# Side-chain changes in a nanobody against a DUF2922 protein

The starting design is a nanobody of 124 residues, modelled against a DUF2922 domain-containing protein from Jeotgalicoccus. The target sequence may represent just one domain of that protein.

Target: MEEKLVMVFITNQEKRYTLTINNPKEGLTAAEVEAEAARLIAENVLRPSQGIPVSLYSAKIVNTSTEVLK

Starting design: QVQLVESGGGLVQAGGSLTLSCVASGRTSSIRAMGWFRQAPGKEREFVAAISLSDGDTNYADSVKGRFTISRDDAKNTVYLQMNSLKPEETAVYYCAAIPLLQRVRREENYKYWGQGTQVTVSS

Residues are numbered sequentially along each chain, not by an antibody scheme. All structures and binding outcomes here are computed, and none is measured.

The nanobody's third binding loop, CDR3, lies along the target from Ile21 to Glu26, where a strand gives way to a loop. CDR1 meets a target helix bearing Glu36, Arg39 and Glu43, and CDR2 reaches the target's Lys25. Each round changes the nanobody, starting from the best design so far.

## Round 1: serine 29 to leucine, serine 54 to proline, leucine 101 to serine

The binder bearing these changes is predicted to engage the target less tightly than the starting design does, and they are dropped. Beforehand, Ser29 in CDR1 hydrogen-bonds through its backbone to the target's Arg39, Ser54 in CDR2 grazes Lys25, and Leu101 in CDR3 rests against Ile21. The variant has no reliable pose. Losing leucine's hydrophobic contact could be costly, but so could either other change.

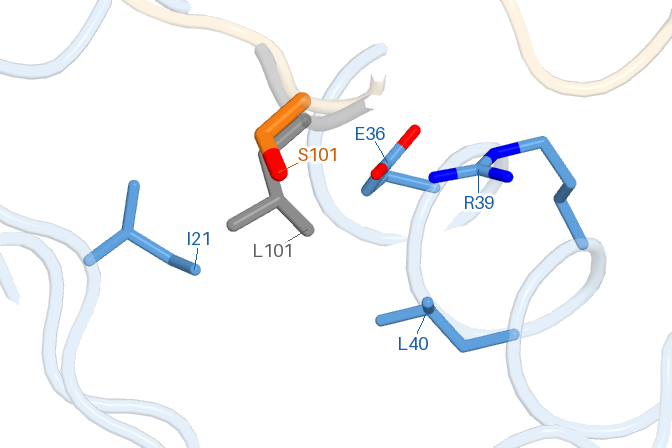
Leucine 101 to serine near the target's Ile21, Glu36, Arg39 and Leu40, with the old side chain gray, the new one orange and target residues blue. Only one of the repeated predictions is pictured each time, with dashes for its possible hydrogen bonds; the text counts only contacts that most of the models share.

## Round 2: asparagine 110 to serine

The predicted interaction between the target and this variant suffers, so asparagine stays. Asn110 in CDR3 only brushes the target's Asn22 and Asn23, and the serine variant cannot be placed with confidence. Serine may be too short to reach these polar neighbours, though so light a contact hardly explains the loss.

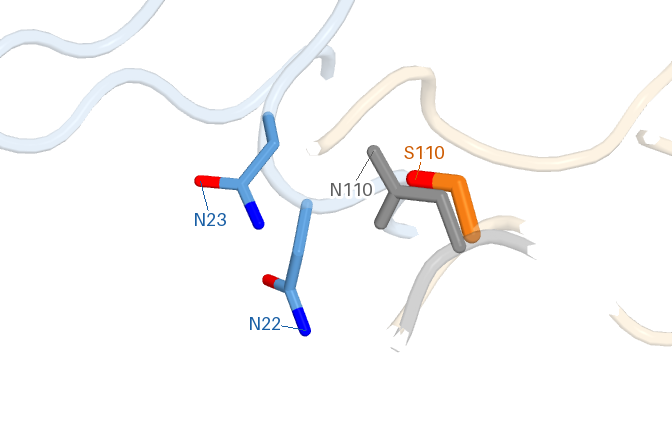
Asparagine 110 to serine, laid onto the earlier pose beside the target's Asn22 and Asn23.

## Round 3: asparagine 110 to aspartate

With aspartate here, modelled binding drops, and the change is discarded. The pose is again uncertain. Aspartate matches asparagine in size, so length alone cannot explain both results. Both replacements lack the amide, which can donate and accept hydrogen bonds and may suit the target's Asn22 and Asn23.

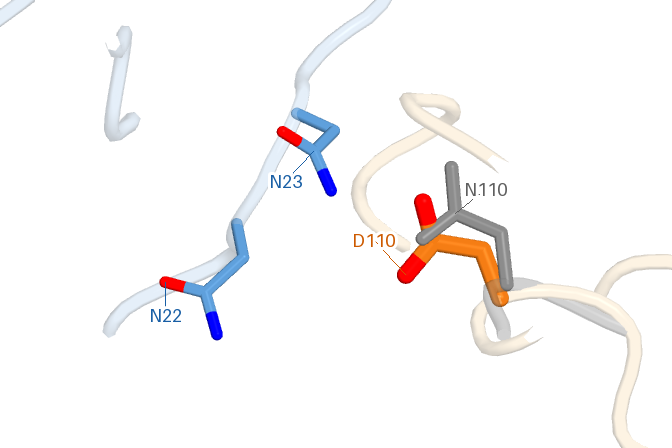
Asparagine 110 to aspartate, laid onto the earlier pose beside the target's Asn22 and Asn23.

## Round 4: aspartate 55 to proline

The proline variant is expected to engage the target about as tightly as the best design so far, which is retained. Asp55 in CDR2 forms a salt bridge with the target's Lys25 but also sits near the like-charged Glu32. Proline makes no lasting contact. The lost attraction and relieved repulsion may cancel, or both may be weak.

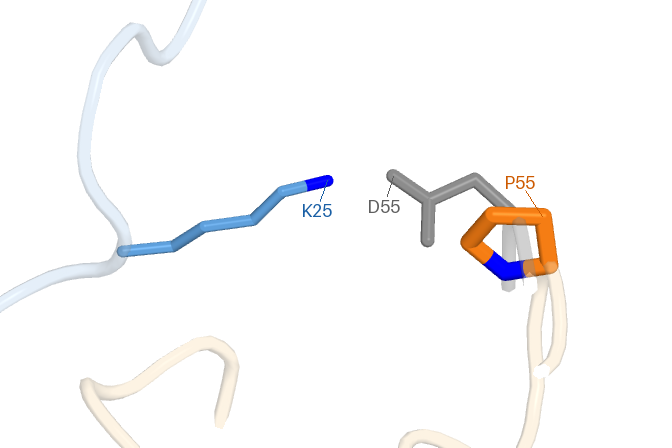
Aspartate 55 to proline, with the target's Lys25.

## Round 5: leucine 102 to methionine, asparagine 110 to serine

The computed interaction suffers with this pair, and neither is kept. Leu102 in CDR3 pairs its backbone with that of the target's Lys25 and leans on Leu28 and Glu36. The variant gives no dependable pose. Since Ser110 is already unfavorable alone, the effect of the more flexible methionine remains unknown.

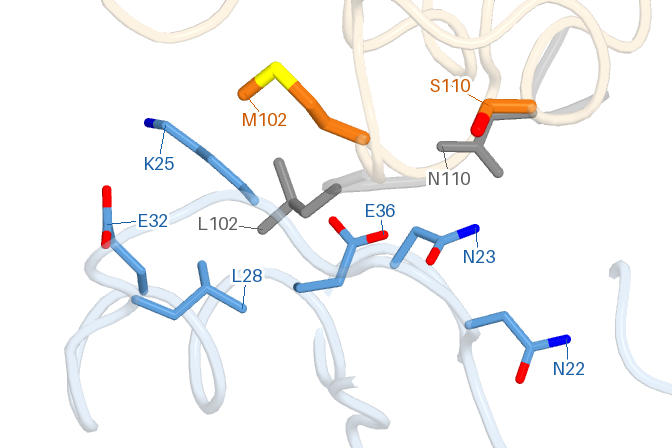
Leucine 102 to methionine and asparagine 110 to serine, laid onto the earlier pose near the target's Asn22, Asn23, Lys25, Leu28 and Glu36.

## Round 6: leucine 102 to isoleucine

With isoleucine, predicted binding rises, and this becomes the best design so far. Ile102 keeps the backbone hydrogen bond to the target's Lys25 and the packing against Leu28 and Glu36, and now packs against Lys25 too. Isoleucine branches closer to the backbone than leucine does, which probably fits this site better and may favor an extended backbone.

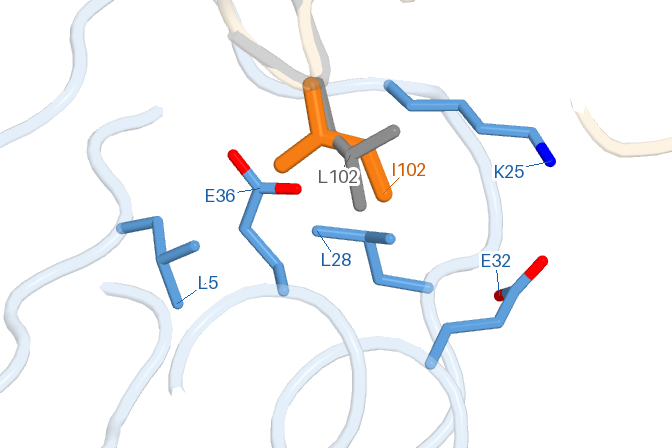
Leucine 102 to isoleucine among the target's Leu5, Lys25, Leu28, Glu32 and Glu36.

## Round 7: serine 30 to glutamine

The binder bearing glutamine is predicted to hold the target about as tightly as the best design so far, so serine stays. Ser30 in CDR1 skims the target's Arg39 and Glu43, while Gln30 skims only Arg39. The longer side chain finds no firm partner, consistent with a position at the rim of the interface.

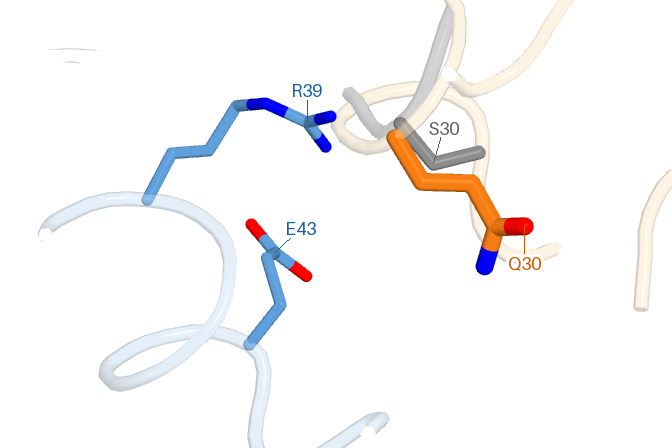
Serine 30 to glutamine beside the target's Arg39 and Glu43.

## Round 8: serine 29 to tryptophan, arginine 104 to histidine, arginine 107 to threonine

The predicted interaction suffers badly, and all three changes are dropped. In the best design so far, Ser29 lightly touches the target's Arg39 and Glu43. In CDR3, Arg107 hydrogen-bonds to and lies against Asn23, while Arg104 forms salt bridges with Glu3 and Glu26 and hydrogen-bonds to the backbone at Asn23 and Pro24. The variant has no trustworthy pose. Histidine, shorter and mostly uncharged, is a poor stand-in between two glutamates, but its effect is not isolated.

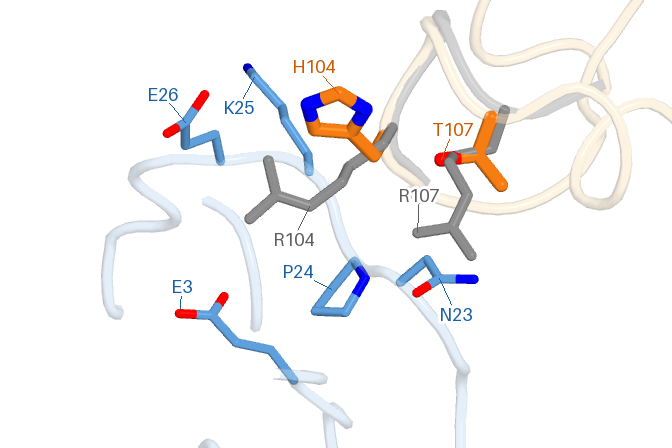
Arginine 104 to histidine and arginine 107 to threonine, with the target's Glu3 and Asn23 through Glu26.

## Round 9: isoleucine 102 to leucine, glutamine 103 to aspartate, arginine 104 to aspartate

Modelled binding drops sharply, and the set is discarded. Leu102 undoes the earlier gain. Gln103 in CDR3 normally packs against the target's Ile21 and Asn23 and hydrogen-bonds to the backbone of Asn22. No reliable pose emerges, but Asp104 would put negative charge where arginine pairs with the target's Glu3 and Glu26. Repulsion is thus one plausible contributor.

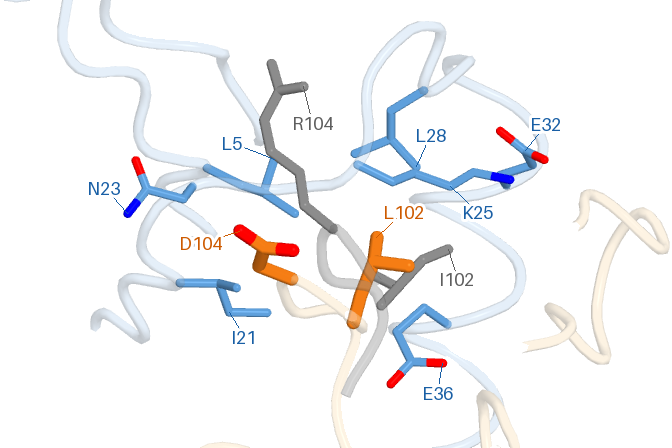
Isoleucine 102 to leucine and arginine 104 to aspartate, with target residues including Ile21, Asn23, Lys25, Leu28 and Glu36.

## Round 10: arginine 27 to lysine, asparagine 110 to histidine

This binder is predicted to engage the target far less tightly than the best design so far, and is set aside. Arg27 in CDR1 hydrogen-bonds to the backbone of the target's Glu43, and Asn110 grazes Asn22 and Asn23. Lysine keeps the charge but loses arginine's broad hydrogen-bonding group, and histidine replaces the amide with a ring. The new pose is uncertain, and either change could be responsible.

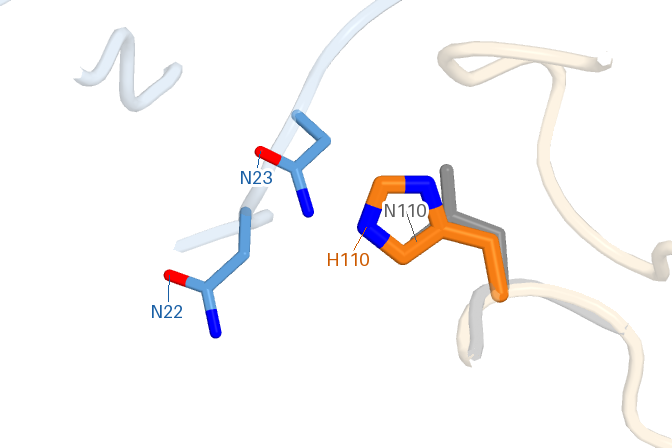
Asparagine 110 to histidine, laid onto the earlier pose beside the target's Asn22 and Asn23.

## Round 11: serine 52 to arginine

The predicted interaction benefits, and Arg52 is carried forward. Ser52 in CDR2 has no persistent contact, whereas arginine reaches the target's Lys25 and packs against it. Both are positively charged, but their long hydrocarbon stems can lie together, which may explain the gain. The binder's Asp55 loses its salt bridge to Lys25, further suggesting that this bridge is dispensable.

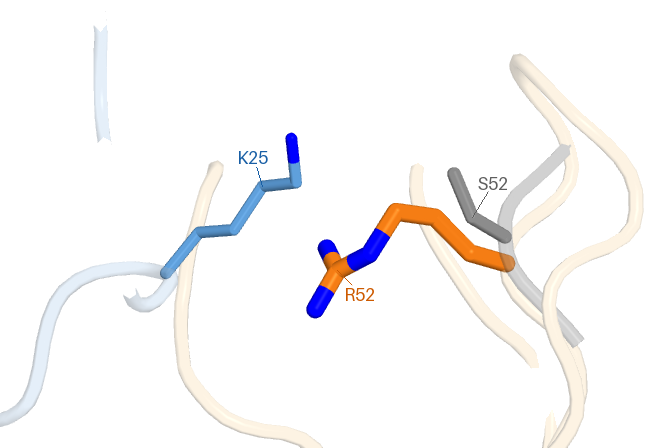
Serine 52 to arginine, with the target's Lys25.

## Round 12: arginine 52 to asparagine, isoleucine 102 to lysine, glutamine 103 to tyrosine

Computed binding drops steeply, and none of these changes is kept. The variant cannot be placed confidently. Asparagine probably lacks the reach of Arg52 toward the target's Lys25, lysine brings a charge to the site where Ile102 packs against Leu28, and tyrosine puts a bulky ring where Gln103 bonds to the Asn22 backbone. Their separate costs are unknown.

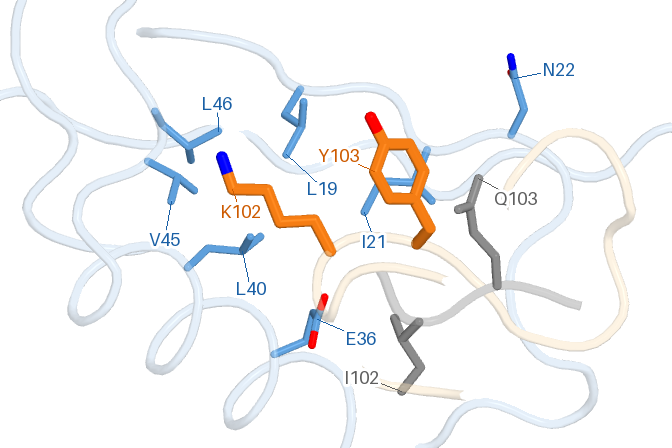
Isoleucine 102 to lysine and glutamine 103 to tyrosine, laid onto the earlier pose near the target's Ile21, Asn22, Glu36 and Leu40.

## Round 13: leucine 101 to glycine

The binder bearing glycine is expected to engage the target far less tightly than the best design so far, so leucine stays. Leu101 here only lightly touches the target's Ile21, Glu36 and Leu40, yet without it no dependable pose remains. The contacts alone do not explain so large a loss. Glycine may both uncover a hydrophobic patch and loosen CDR3.

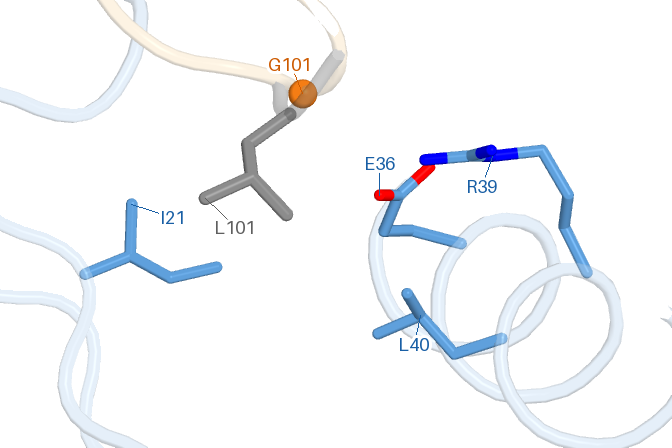
Leucine 101 to glycine, with the target's Ile21, Glu36, Arg39 and Leu40.

## Round 14: serine 29 to aspartate, arginine 32 to lysine, arginine 104 to histidine

The predicted interaction suffers greatly, and the changes are dropped. His104 keeps the backbone pairing with the target's Asn23 but loses the salt bridges to Glu3 and Glu26 and the bond to Pro24. In CDR1, Arg32 bridges to both Glu36 and Glu43, whereas Lys32 holds only Glu36. Asp29 loses serine's backbone bond to Arg39 and sits near the like-charged Glu43.

Elsewhere, the binder's Pro100 gains a backbone bond to Arg39, and Asn110 loses a hydrogen bond it had formed with Asn23. The lost salt bridges are the likeliest cause, though no change is tested alone.

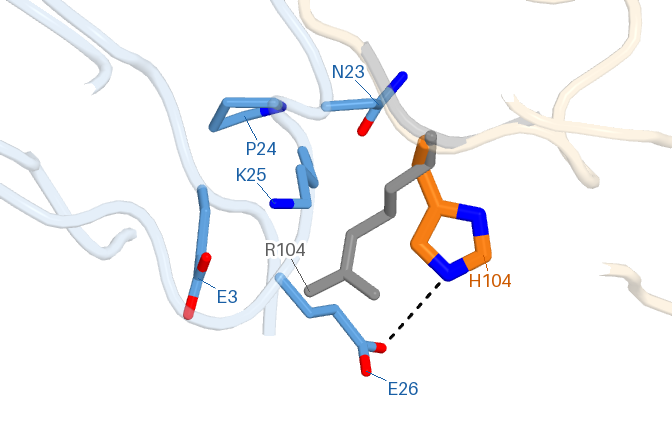
Arginine 104 to histidine, with the target's Glu3 and Asn23 through Glu26.

## Round 15: serine 29 to aspartate, serine 30 to glutamine, arginine 107 to tyrosine

Predicted binding rises, and all three changes are carried forward. Asp29 this time keeps the backbone bond to the target's Arg39, despite lying near Glu43. Gln30 brushes Val45 as well as Arg39 and Glu43. Tyr107 packs against Asn23 without arginine's hydrogen bond, and the binder's Asn110 also loses its bond to Asn23.

These contacts do not readily explain the gain. Aspartate at 29 is evidently tolerable, which points to the arginine replacements as the trouble in round 14.

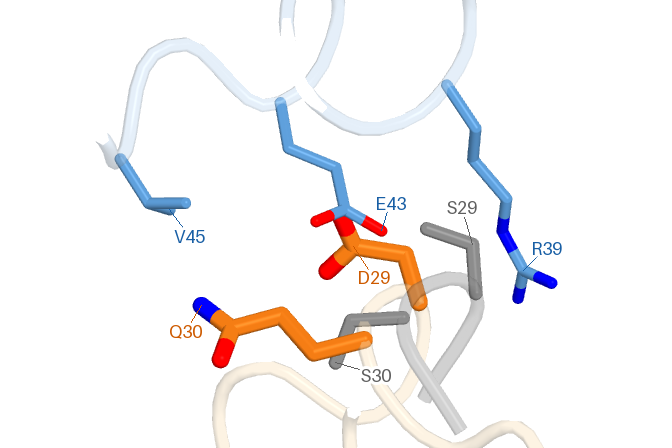
Serine 29 to aspartate and serine 30 to glutamine near the target's Arg39, Glu43 and Val45.

## Round 16: arginine 52 to tyrosine, leucine 101 to alanine, glutamine 103 to serine

This binder is predicted to engage the target much less tightly than the best design so far, and is discarded. Tyr52 still lies against the target's Lys25. Ala101, however, only grazes Ile21, which leucine packs against, and Ser103 keeps the bond to the Asn22 backbone but loses glutamine's packing on Ile21 and Asn23. Backbone bonds from the binder's Asp29 to Arg39 and Ile102 to Glu36 also vanish. Shrinking both side chains over Ile21 probably unsettles the interface, in keeping with the glycine result.

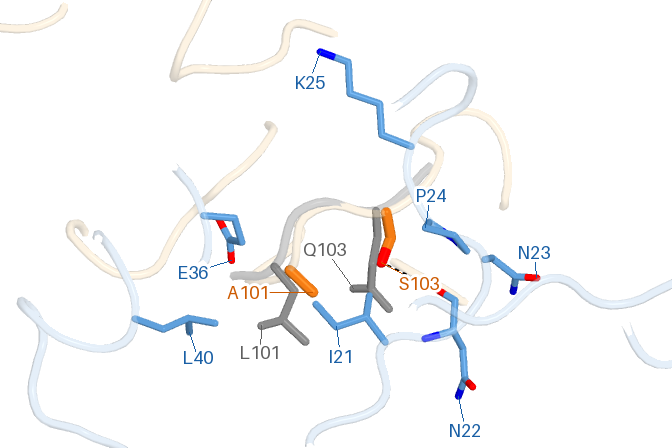
Glutamine 103 to serine and leucine 101 to alanine, with target residues including Ile21, Asn22, Asn23 and Leu40.

## Round 17: proline 100 to isoleucine, tyrosine 107 to threonine

The modelled interaction benefits, and both changes are kept. Neither proline nor isoleucine at position 100 in CDR3 makes steady contact, and Thr107 packs against the target's Asn23 as tyrosine does. Nearby, the binder's Arg104 gains packing on Asn23 and Asn110 regains its hydrogen bond there, while Arg52 comes close to the like charge of Lys25. Removing proline's constraint or tyrosine's bulk may let CDR3 settle better, but the two effects cannot be separated.

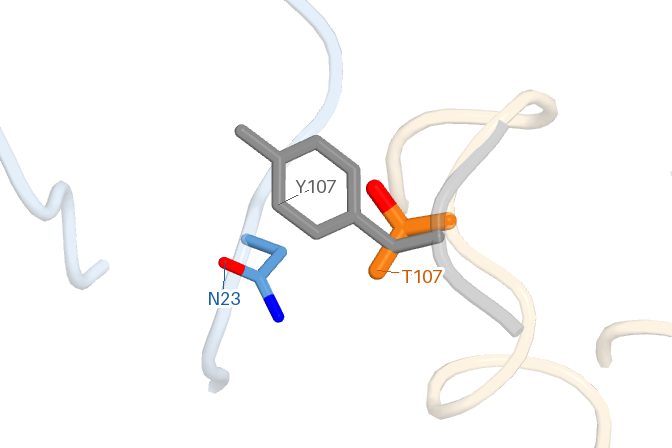
Tyrosine 107 to threonine beside the target's Asn23.

## The final design

The round 17 variant is the best overall, with a confidently modelled interface and predicted binding far better than the start. It carries Asp29, Gln30, Arg52, Ile100, Ile102 and Thr107.

Final design: QVQLVESGGGLVQAGGSLTLSCVASGRTDQIRAMGWFRQAPGKEREFVAAIRLSDGDTNYADSVKGRFTISRDDAKNTVYLQMNSLKPEETAVYYCAAIILIQRVRTEENYKYWGQGTQVTVSS

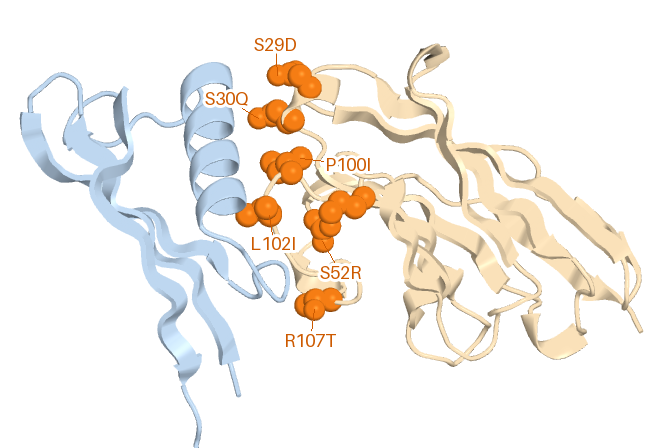
The final complex, with the target pale blue, the binder pale orange and side chains that differ from the start as orange spheres.

## What the predictions favor against this target

Binder positions 101 to 104 carry the core of the interface. The predictions favor a sizeable hydrophobic residue at 101 over the target's Ile21, and isoleucine rather than leucine at 102 against Lys25 and Leu28. Gln103 combines packing with a bond to the Asn22 backbone, and Arg104 spans Glu3 and Glu26. Outside this core, Arg32 pairs with the target's Glu36 and Glu43, and a long side chain at 52, here arginine, lies along Lys25. Support for positions 32, 103 and 104 comes from contacts and combined changes only.

Asparagine is preferred at 110, beside the target's Asn23. Positions 30, 55 and 107 appear more forgiving, and 29 accepts aspartate. The predictions argue against shrinking Leu101, replacing the amide at 110, and giving up the arginines that face the target's glutamates.